# Minibinder variants against YdaF

The target was the bacterial putative ribosomal N-acetyltransferase YdaF.

Target sequence: MRPPTLKTDRFVIRAFEREDLLSFAKYRAHEDIARYQSWVDFSLQDAIDFFNSMDYSNFGAEGNWYQLAIASAIDGELLGDIAVHFIDKDQIEIGFTISPLHQGQDIATDAISIFLGYAFSDLKKHRTIAITDTRNQASVRLLEKLGFRREGHFIENIFFKGEWGDEYLYALLRNENKLRTQKCA

Starting binder: SEFRRIFAAILPQVIAKYGQPSSVEIDFMPLDPGNTNEDNAAMGLMVIRIDKGETRTVVRVFLFREDDGSIEVRIRIARYEMSAAELAAR

This is the structural model for those sequences.
């Protein structure tokens, strides 16, 4: 299938474009963003390689990761990204990053809420998971605000940047998201 | 650098058409982060904001160095009425 175009008055979630790559590489290299992520010294070449390897014609293929851009609906500026892993026919894993220049505007919360609606309604997924470093309090607060339940605490399961760290596993079911969106609507 | 010369050639044309900018931001990035020389930039972005009353024009100029050394230029233009929050912030 093709990746979605999910529009609001403030942002659009869409496939990456070549015009996004400089901004993408820039914020991924930013110390505040990279602190809790698996990459080190993210380069423009990494962004280009990533973009060229991503086959959007197979969007939704089980076992695959895809990246979607969160872009300004007003001027097209790249605001952040959503990573999606199609675990199987019923389950996905998500990750997300918002550029430091645009944090604090509820863009992350609203974009992920819109994407969850698409994943549960259009893709008919049963369950969404997210895995985050336990020290990444911004990610933890965002997931809990969106109604994700903490299902696991992995002790010293990840090693990068010179130390062992812990992760949380969060999950959200389709019915739980439906109740959340009805309550907030 | 060649990217700066191209931006310098484009900026007066934008000013002539849309007016004096309220801001101009320029970024360059090499393929490899260890190479800080601007002459080795693979992509560049200039963002020009022009405010006239409550109307904002944003011009984004993208430069892409191709494998043959040529530089592709792409320009995207957005024009919109600023929100009350945007007006208050300027």
């Amino acid at each position: 299938m093709r990746p979605p175009t999910l529009k609001t008055d403030r942002f659009v979630i869409r496939a990456f474009e070549r015009e996004d790559l400089l901004s993408f590489a820039k914020y991924r290299a930013h110390e505040d963003i990279a602190r809790y992520q698996s990459w080190v010294d993210f380069s423009l070449q990494d962004a280009i390689d990533f973009f060229n390897s991503m086959d959007y014609s197979n969007f939704g293929a089980e076992g695959n990761w895809y990246q979607l851009a969160i872009a300004s609906a007003i001027d097209g500026e790249l605001l952040g990204d959503i990573a999606v892993h199609f675990i199987d026919k019923d389950q996905i894993e998500i990750g997300f990053t918002i550029s430091p220049l645009h944090q604090g505007q509820d863009i992350a919360t609203d974009a992920i809420s819109i994407f969850l609606g698409y994943a549960f309604s259009d893709l008919k997924k049963h369950r969404t998971i997210a895995i985050t470093d336990t020290r990444n309090q911004a990610s933890v607060r965002l997931l809990e605000k969106l109604g994700f339940r903490r299902e696991g605490h992995f002790i010293e399961n990840i090693f990068f940047k010179g130390e062992w760290g812990d992760e949380y596993l969060y999950a959200l079911l389709r019915n739980e998201n439906k109740l959340r969106t009805q309550k907030c609507a | 650098s060649e990217f700066r010369r191209i931006f310098a050639a484009i900026l007066p044309q934008v000013i002539a058409k849309y007016g004096q900018p309220s801001s101009v931001e320029i970024d360059f990035m090499p393929l490899d982060p260890g190479n800080t020389n601007e002459d080795n930039a693979a992509m560049g972005l200039m963002v020009i904001r022009i405010d006239k009353g409550e109307t904002r024009t944003v011009v984004r100029v993208f430069l892409f160095r191709e494998d043959d050394g040529s530089i592709e230029v792409r320009i995207r233009i957005a024009r919109y009425e600023m929100s009350a929050a945007e007006l208050a912030a300027r």

All structures and binding effects here are computed estimates that experiments would need to confirm.

## 1. Pro30 to Ala

Changing binder Pro30 to Ala was predicted to enhance binding. Both residues only grazed target Leu44 from this loop position, so contacts did not explain the gain, though removing proline may have relaxed the backbone. This variant became the parent.

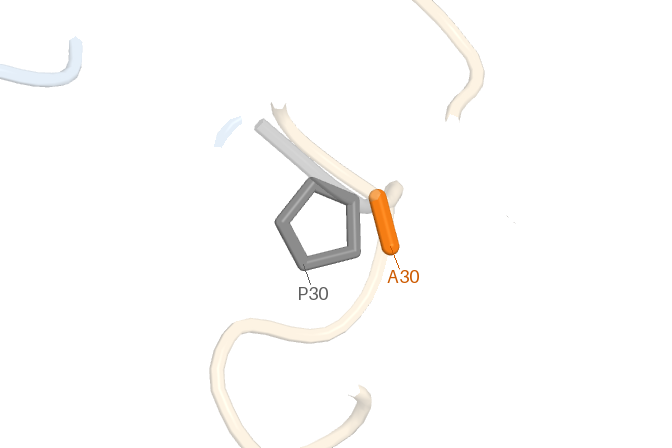
Pro30 to Ala, with the old side chain gray and the new one orange; target residues, blue in other close-ups, are too distant to appear. Each close-up shows one of several predicted models, with close polar atoms joined by dashes; only those that persist from model to model count as bonds in the text.

## 2. Met29 to Trp, Met43 to Trp, Phe62 to Tyr

Adding these changes was expected to make binding far weaker. On strand 1, Met29 had rested against target Leu22, Ala25, Lys26 and Leu44, whereas Trp reached only Leu22. Trp43 and Tyr62 added contacts, but binder Asp27 lost its salt bridge to target Lys26. The larger rings may have crowded the interface.

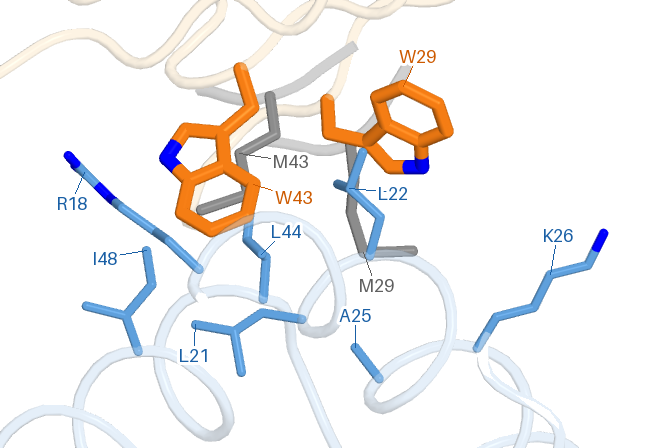
Met29 to Trp and Met43 to Trp, near target Leu21, Leu22, Lys26 and Leu44.

## 3. Leu45 to Val, Phe62 to Asn, Arg74 to Ser

In the modelling, this variant appeared to compromise binding. Val45 met target Leu22 and Asn62 still touched target Glu19, but on strand 4, Ser74 replaced a salt bridge to Glu19 with a hydrogen bond. Binder Arg60 also lost its hydrogen bonds to the backbone of target Asp75 and Gly76.

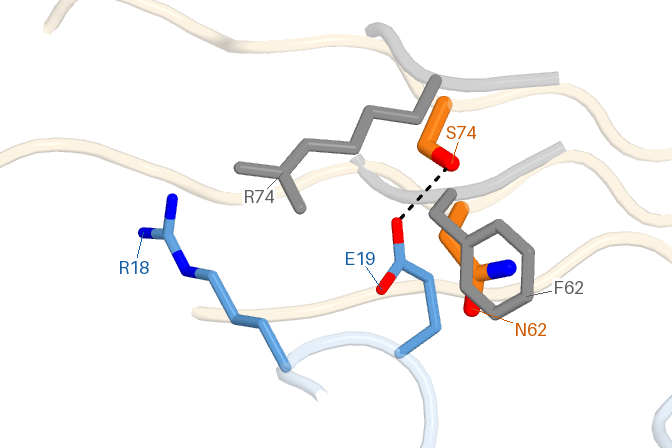
Arg74 to Ser and Phe62 to Asn, beside target Arg18 and Glu19.

## 4. Met29 to Lys, Leu45 to Ile, Ala78 to Phe

Per the model, these changes probably lowered affinity sharply. Lys29 kept methionine's neighbors but put a positive charge near the target's leucines and Lys26. Ile45 met target Leu22, and Phe78 spread across the target's Ile74–Gly76 loop, where binder Arg60 lost its bond to Gly76. Either charge or bulk could have been responsible.

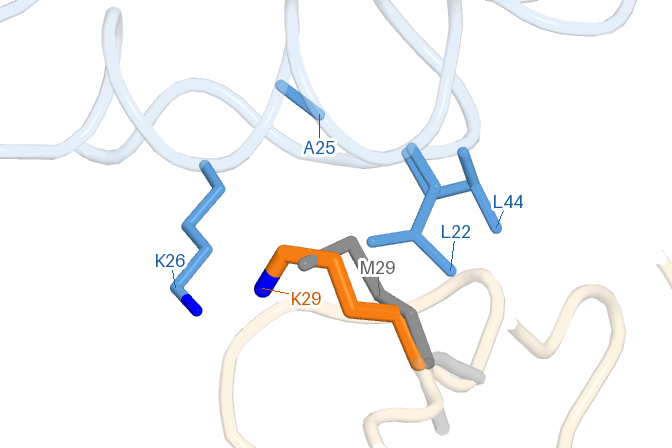
Met29 to Lys, among target Leu22, Ala25, Lys26 and Leu44.

## 5. Met29 to Ala, Pro33 to Tyr, Arg76 to Lys

This form of the binder was predicted to grip about as tightly as the parent. Ala29 retained only target Leu22 and Leu44, Tyr33 reached target Asp41 as well as Ser43, and Lys76 bridged to target Glu17 as well as Glu19. Gains and losses may have cancelled, and the parent was kept.

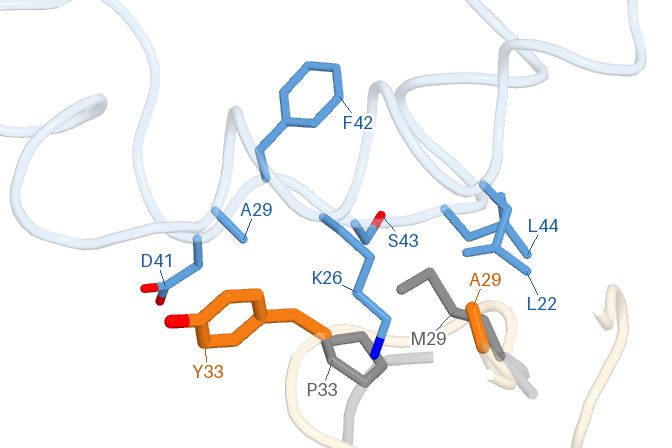
Met29 to Ala and Pro33 to Tyr, near target Leu22, Asp41, Ser43 and Leu44.

## 6. Gly44 to Asp, Leu45 to Met, Arg60 to Tyr

There was reason to expect much weaker binding from this variant. Asp44 and Met45, on strand 2, only brushed the target. On strand 3, Tyr60 hydrogen-bonded to target Asp75 but lacked arginine's hold on the loop backbone. Binder Leu31 also lost its backbone bond to target Gln45, and binder Arg76 its salt bridge to target Glu19.

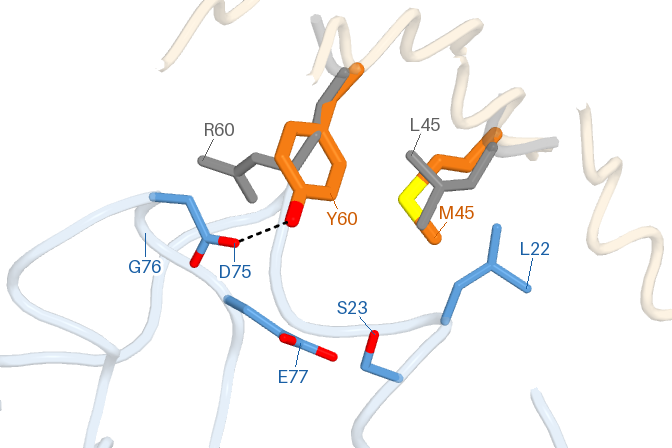
Arg60 to Tyr and Leu45 to Met, with target Leu22, Ser23, Asp75 and Gly76.

## 7. Phe28 to Met, Asn40 to Asp, Lys52 to Glu

The prediction for these changes was enhanced binding. Met28, on strand 1, gained a slight touch with target Leu22, while positions 40 and 52 had no stable target contact before or after. Contacts explained little, and no single change could be credited. All three were carried forward in the new parent.

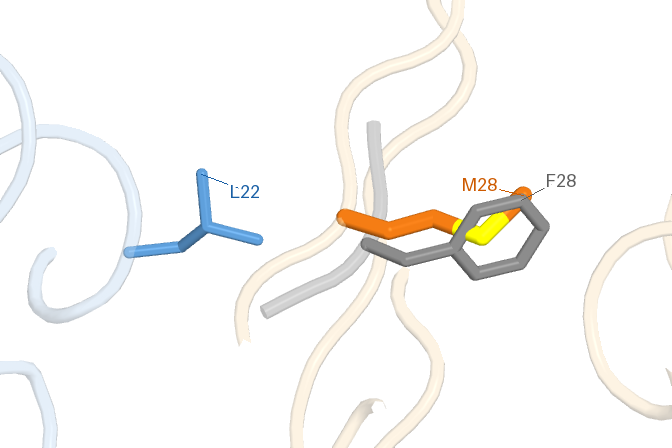
Phe28 to Met, near target Leu22.

## 8. Glu66 to Asp

Changing Glu66 to Asp was expected to make little difference to binding. The shorter acid on strand 3 still formed the salt bridge to target Arg18, suggesting that charge mattered more than length here. The parent kept Glu.

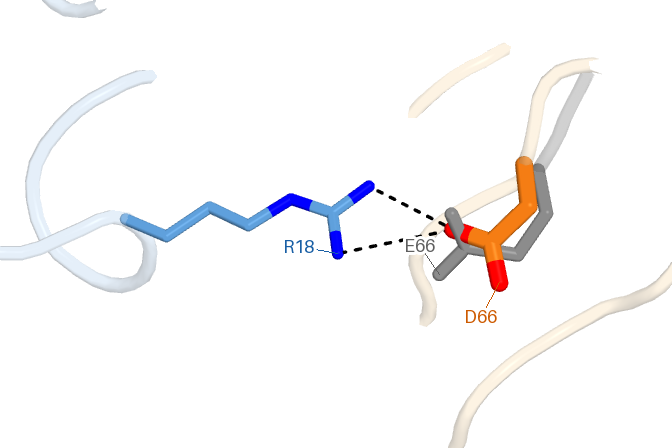
Glu66 to Asp, beside target Arg18.

## 9. Phe62 to Lys

In the modelling, Phe62 to Lys appeared to compromise binding severely. The strand 3 ring had lain against target Glu19. Lysine kept that contact and added a backbone hydrogen bond, but neighboring binder Arg60 let go of the target's Asp75–Gly76 backbone. The ring may have helped position that arginine.

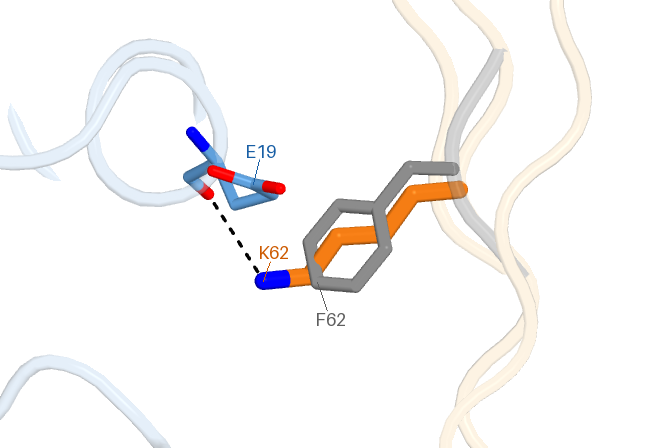
Phe62 to Lys, against target Glu19.

## 10. Arg60 to Pro, Phe62 to Tyr, Arg74 to Ala

Per the model, this variant probably lost much of its affinity. Pro60 and Ala74 had no lasting target contacts, and the binder shifted, leaving Tyr62 against target Ala29 instead of Glu19. Losing the arginines plausibly unmoored it, and proline may also have distorted strand 3.

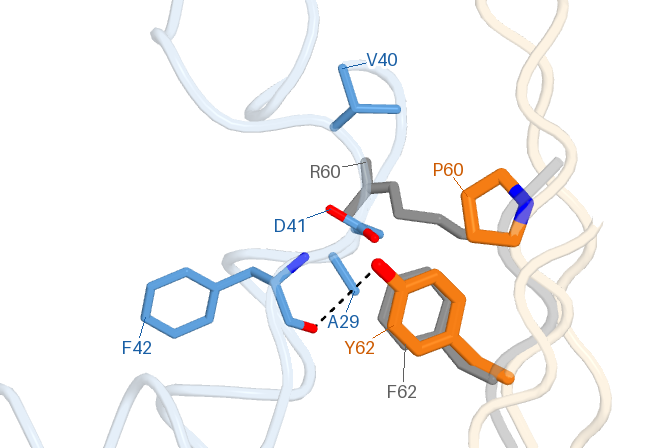
Arg60 to Pro and Phe62 to Tyr, with the old binder laid onto the new pose near target Ala29, Val40, Asp41 and Phe42.

## 11. Arg60 to Asn, Phe64 to Trp, Glu66 to Asp

This form was predicted to grip far less tightly. Asn60 scarcely reached target Asp75, and binder Arg76 took over the loop backbone bonds while losing its salt bridge to target Glu19. Trp64 stayed against target Arg18 and Glu19, but neither Asp66 nor binder Glu72 bridged to Arg18. Since Asp66 alone had been tolerated, the other changes were likelier causes.

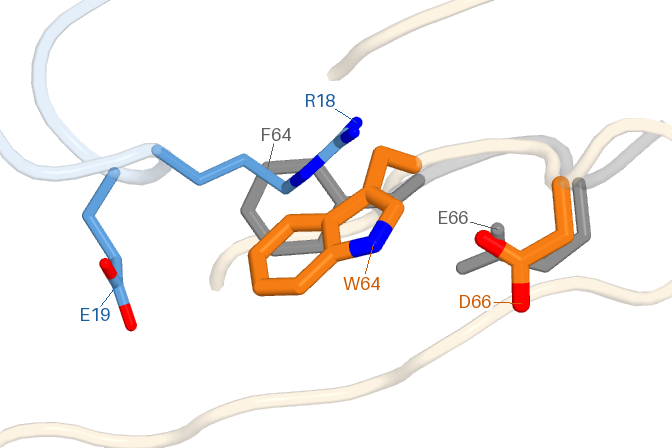
Phe64 to Trp and Glu66 to Asp, beside target Arg18 and Glu19.

## 12. Phe62 to Arg

There was reason to expect that Phe62 to Arg made binding much weaker. Like lysine, it hydrogen-bonded to the backbone of target Glu19 without forming a salt bridge. Binder Arg60 traded its backbone bonds for salt bridges to target Asp75 and Glu77, which apparently did not compensate.

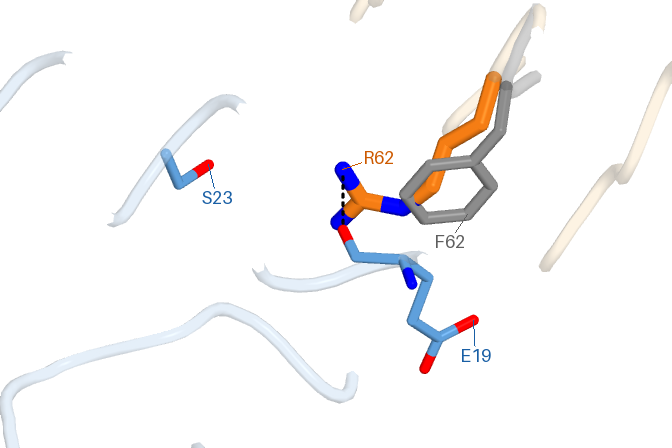
Phe62 to Arg, near target Glu19 and Ser23.

## 13. Asp27 to Trp, Leu31 to Trp, Pro33 to His

The prediction here was greatly reduced binding. Trp27 touched target Lys26 but could not form aspartate's salt bridge. In the loop, Trp31 kept the backbone bond to target Gln45 while its packing moved toward Ile48, and His33 hydrogen-bonded to target Asp41 but left Ser43. The lost charge pair was one plausible cause.

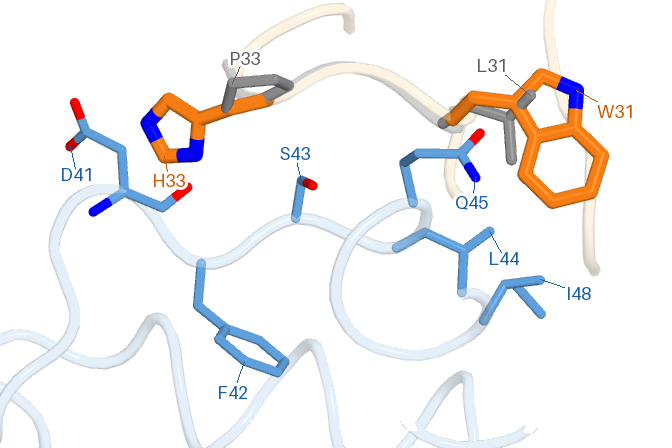
Leu31 to Trp and Pro33 to His, near target Asp41, Ser43, Leu44, Gln45 and Ile48.

## 14. Leu31 to Ala

Changing Leu31 to Ala was expected to leave binding about the same. Alanine gave up contact with target Leu44 but kept the backbone hydrogen bond to Gln45, which requires no particular side chain. The parent kept Leu.

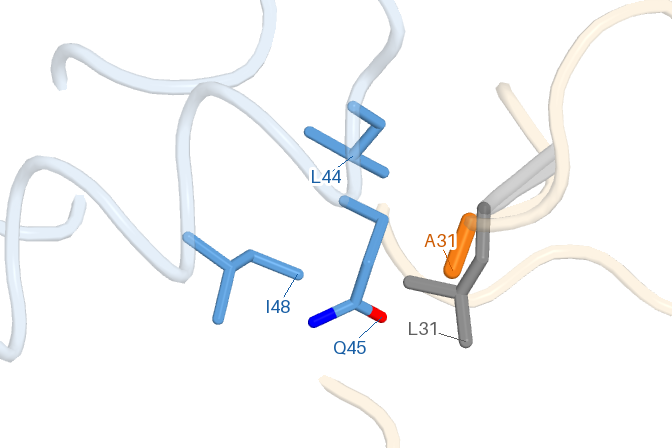
Leu31 to Ala, near target Leu44, Gln45 and Ile48.

## 15. Tyr80 to Phe

In the modelling, Tyr80 to Phe appeared neutral for binding. Either ring leaned from strand 4 onto the hydrophobic target Ile74, so the hydroxyl seemed dispensable. Tyr was retained.

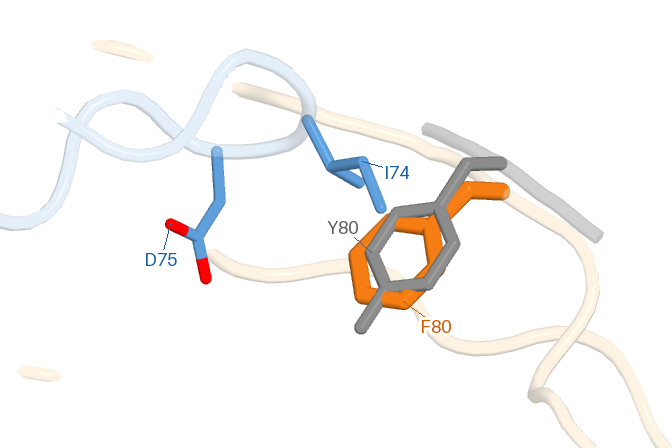
Tyr80 to Phe, beside target Ile74 and Asp75.

## 16. Leu31 to Met

Per the model, Leu31 to Met probably did not alter affinity. Methionine preserved leucine's contacts, including the backbone bond, and also reached target Ile48. Extra hydrophobic contact here seemed to add little, and the parent stood.

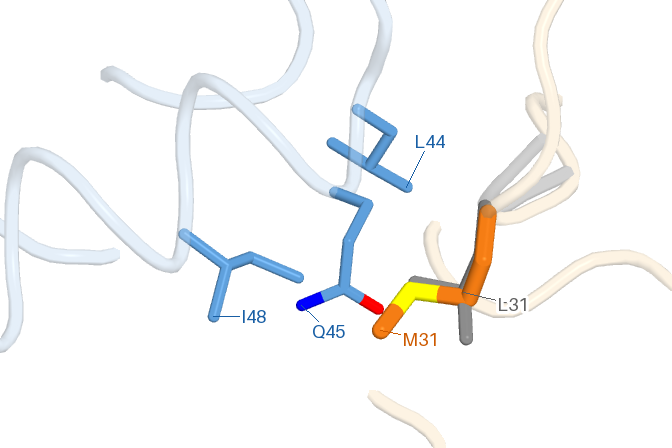
Leu31 to Met, against target Leu44, Gln45 and Ile48.

## 17. Ala30 to Val, Phe64 to Tyr, Tyr80 to Ile

This form was predicted to grip much less tightly. Val30 still skimmed target Leu44 and Ile80 still met target Ile74. However, Tyr64 touched only target Arg18, losing Glu19, and binder Ala78 came away from target Asp75. These modest shifts did not clearly explain so large a drop.

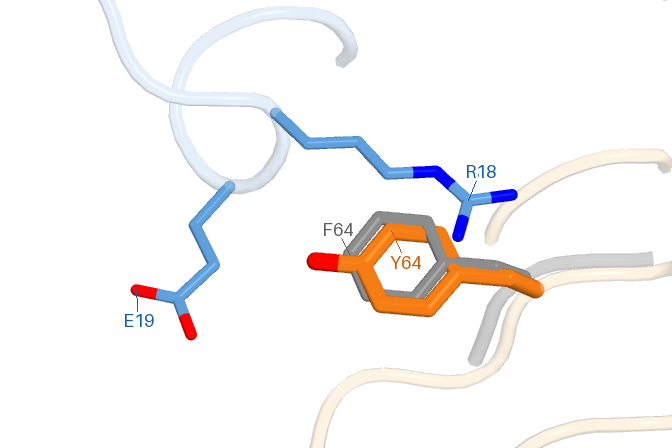
Phe64 to Tyr, beside target Arg18 and Glu19.

## Final design

Variant 7 was the best overall, combining Phe28 to Met, Pro30 to Ala, Asn40 to Asp and Lys52 to Glu. It was predicted to bind far better than the starting design, with a confidently modelled interface.

Final sequence: SEFRRIFAAILPQVIAKYGQPSSVEIDMMALDPGNTNEDDAAMGLMVIRIDEGETRTVVRVFLFREDDGSIEVRIRIARYEMSAAELAAR

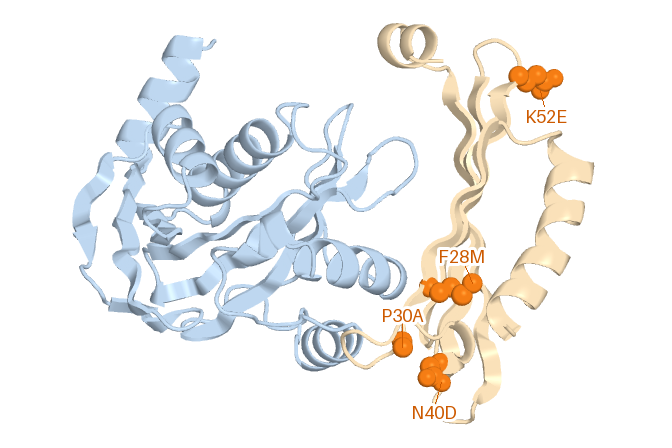
The final complex, with the target pale blue, the binder pale orange and the side chains that differ from the start as orange spheres.

## What the target wants

The predictions favored matching the charges on the target's helices: acids at binder positions 66 and 72 for Arg18, basic residues at 74 and 76 for Glu19, and Asp27 for Lys26. They also favored Arg60 holding the backbone of the target's Asp75–Gly76 loop, with Phe62 and Phe64 against the Arg18–Glu19 stretch. Binder Met29 and Met43 covered the hydrophobic patch around target Leu22 and Leu44, and an aromatic ring at 80 suited target Ile74. Position 31 tolerated Ala, Leu or Met, each keeping the backbone bond to target Gln45.

The clearest thing to avoid was a positive charge replacing Phe62. Replacing Arg60 or Phe64, or introducing tryptophan at the interface, also accompanied large predicted losses, though always alongside other changes. The computed gains came from positions with little or no target contact, leaving the main contact residues in place.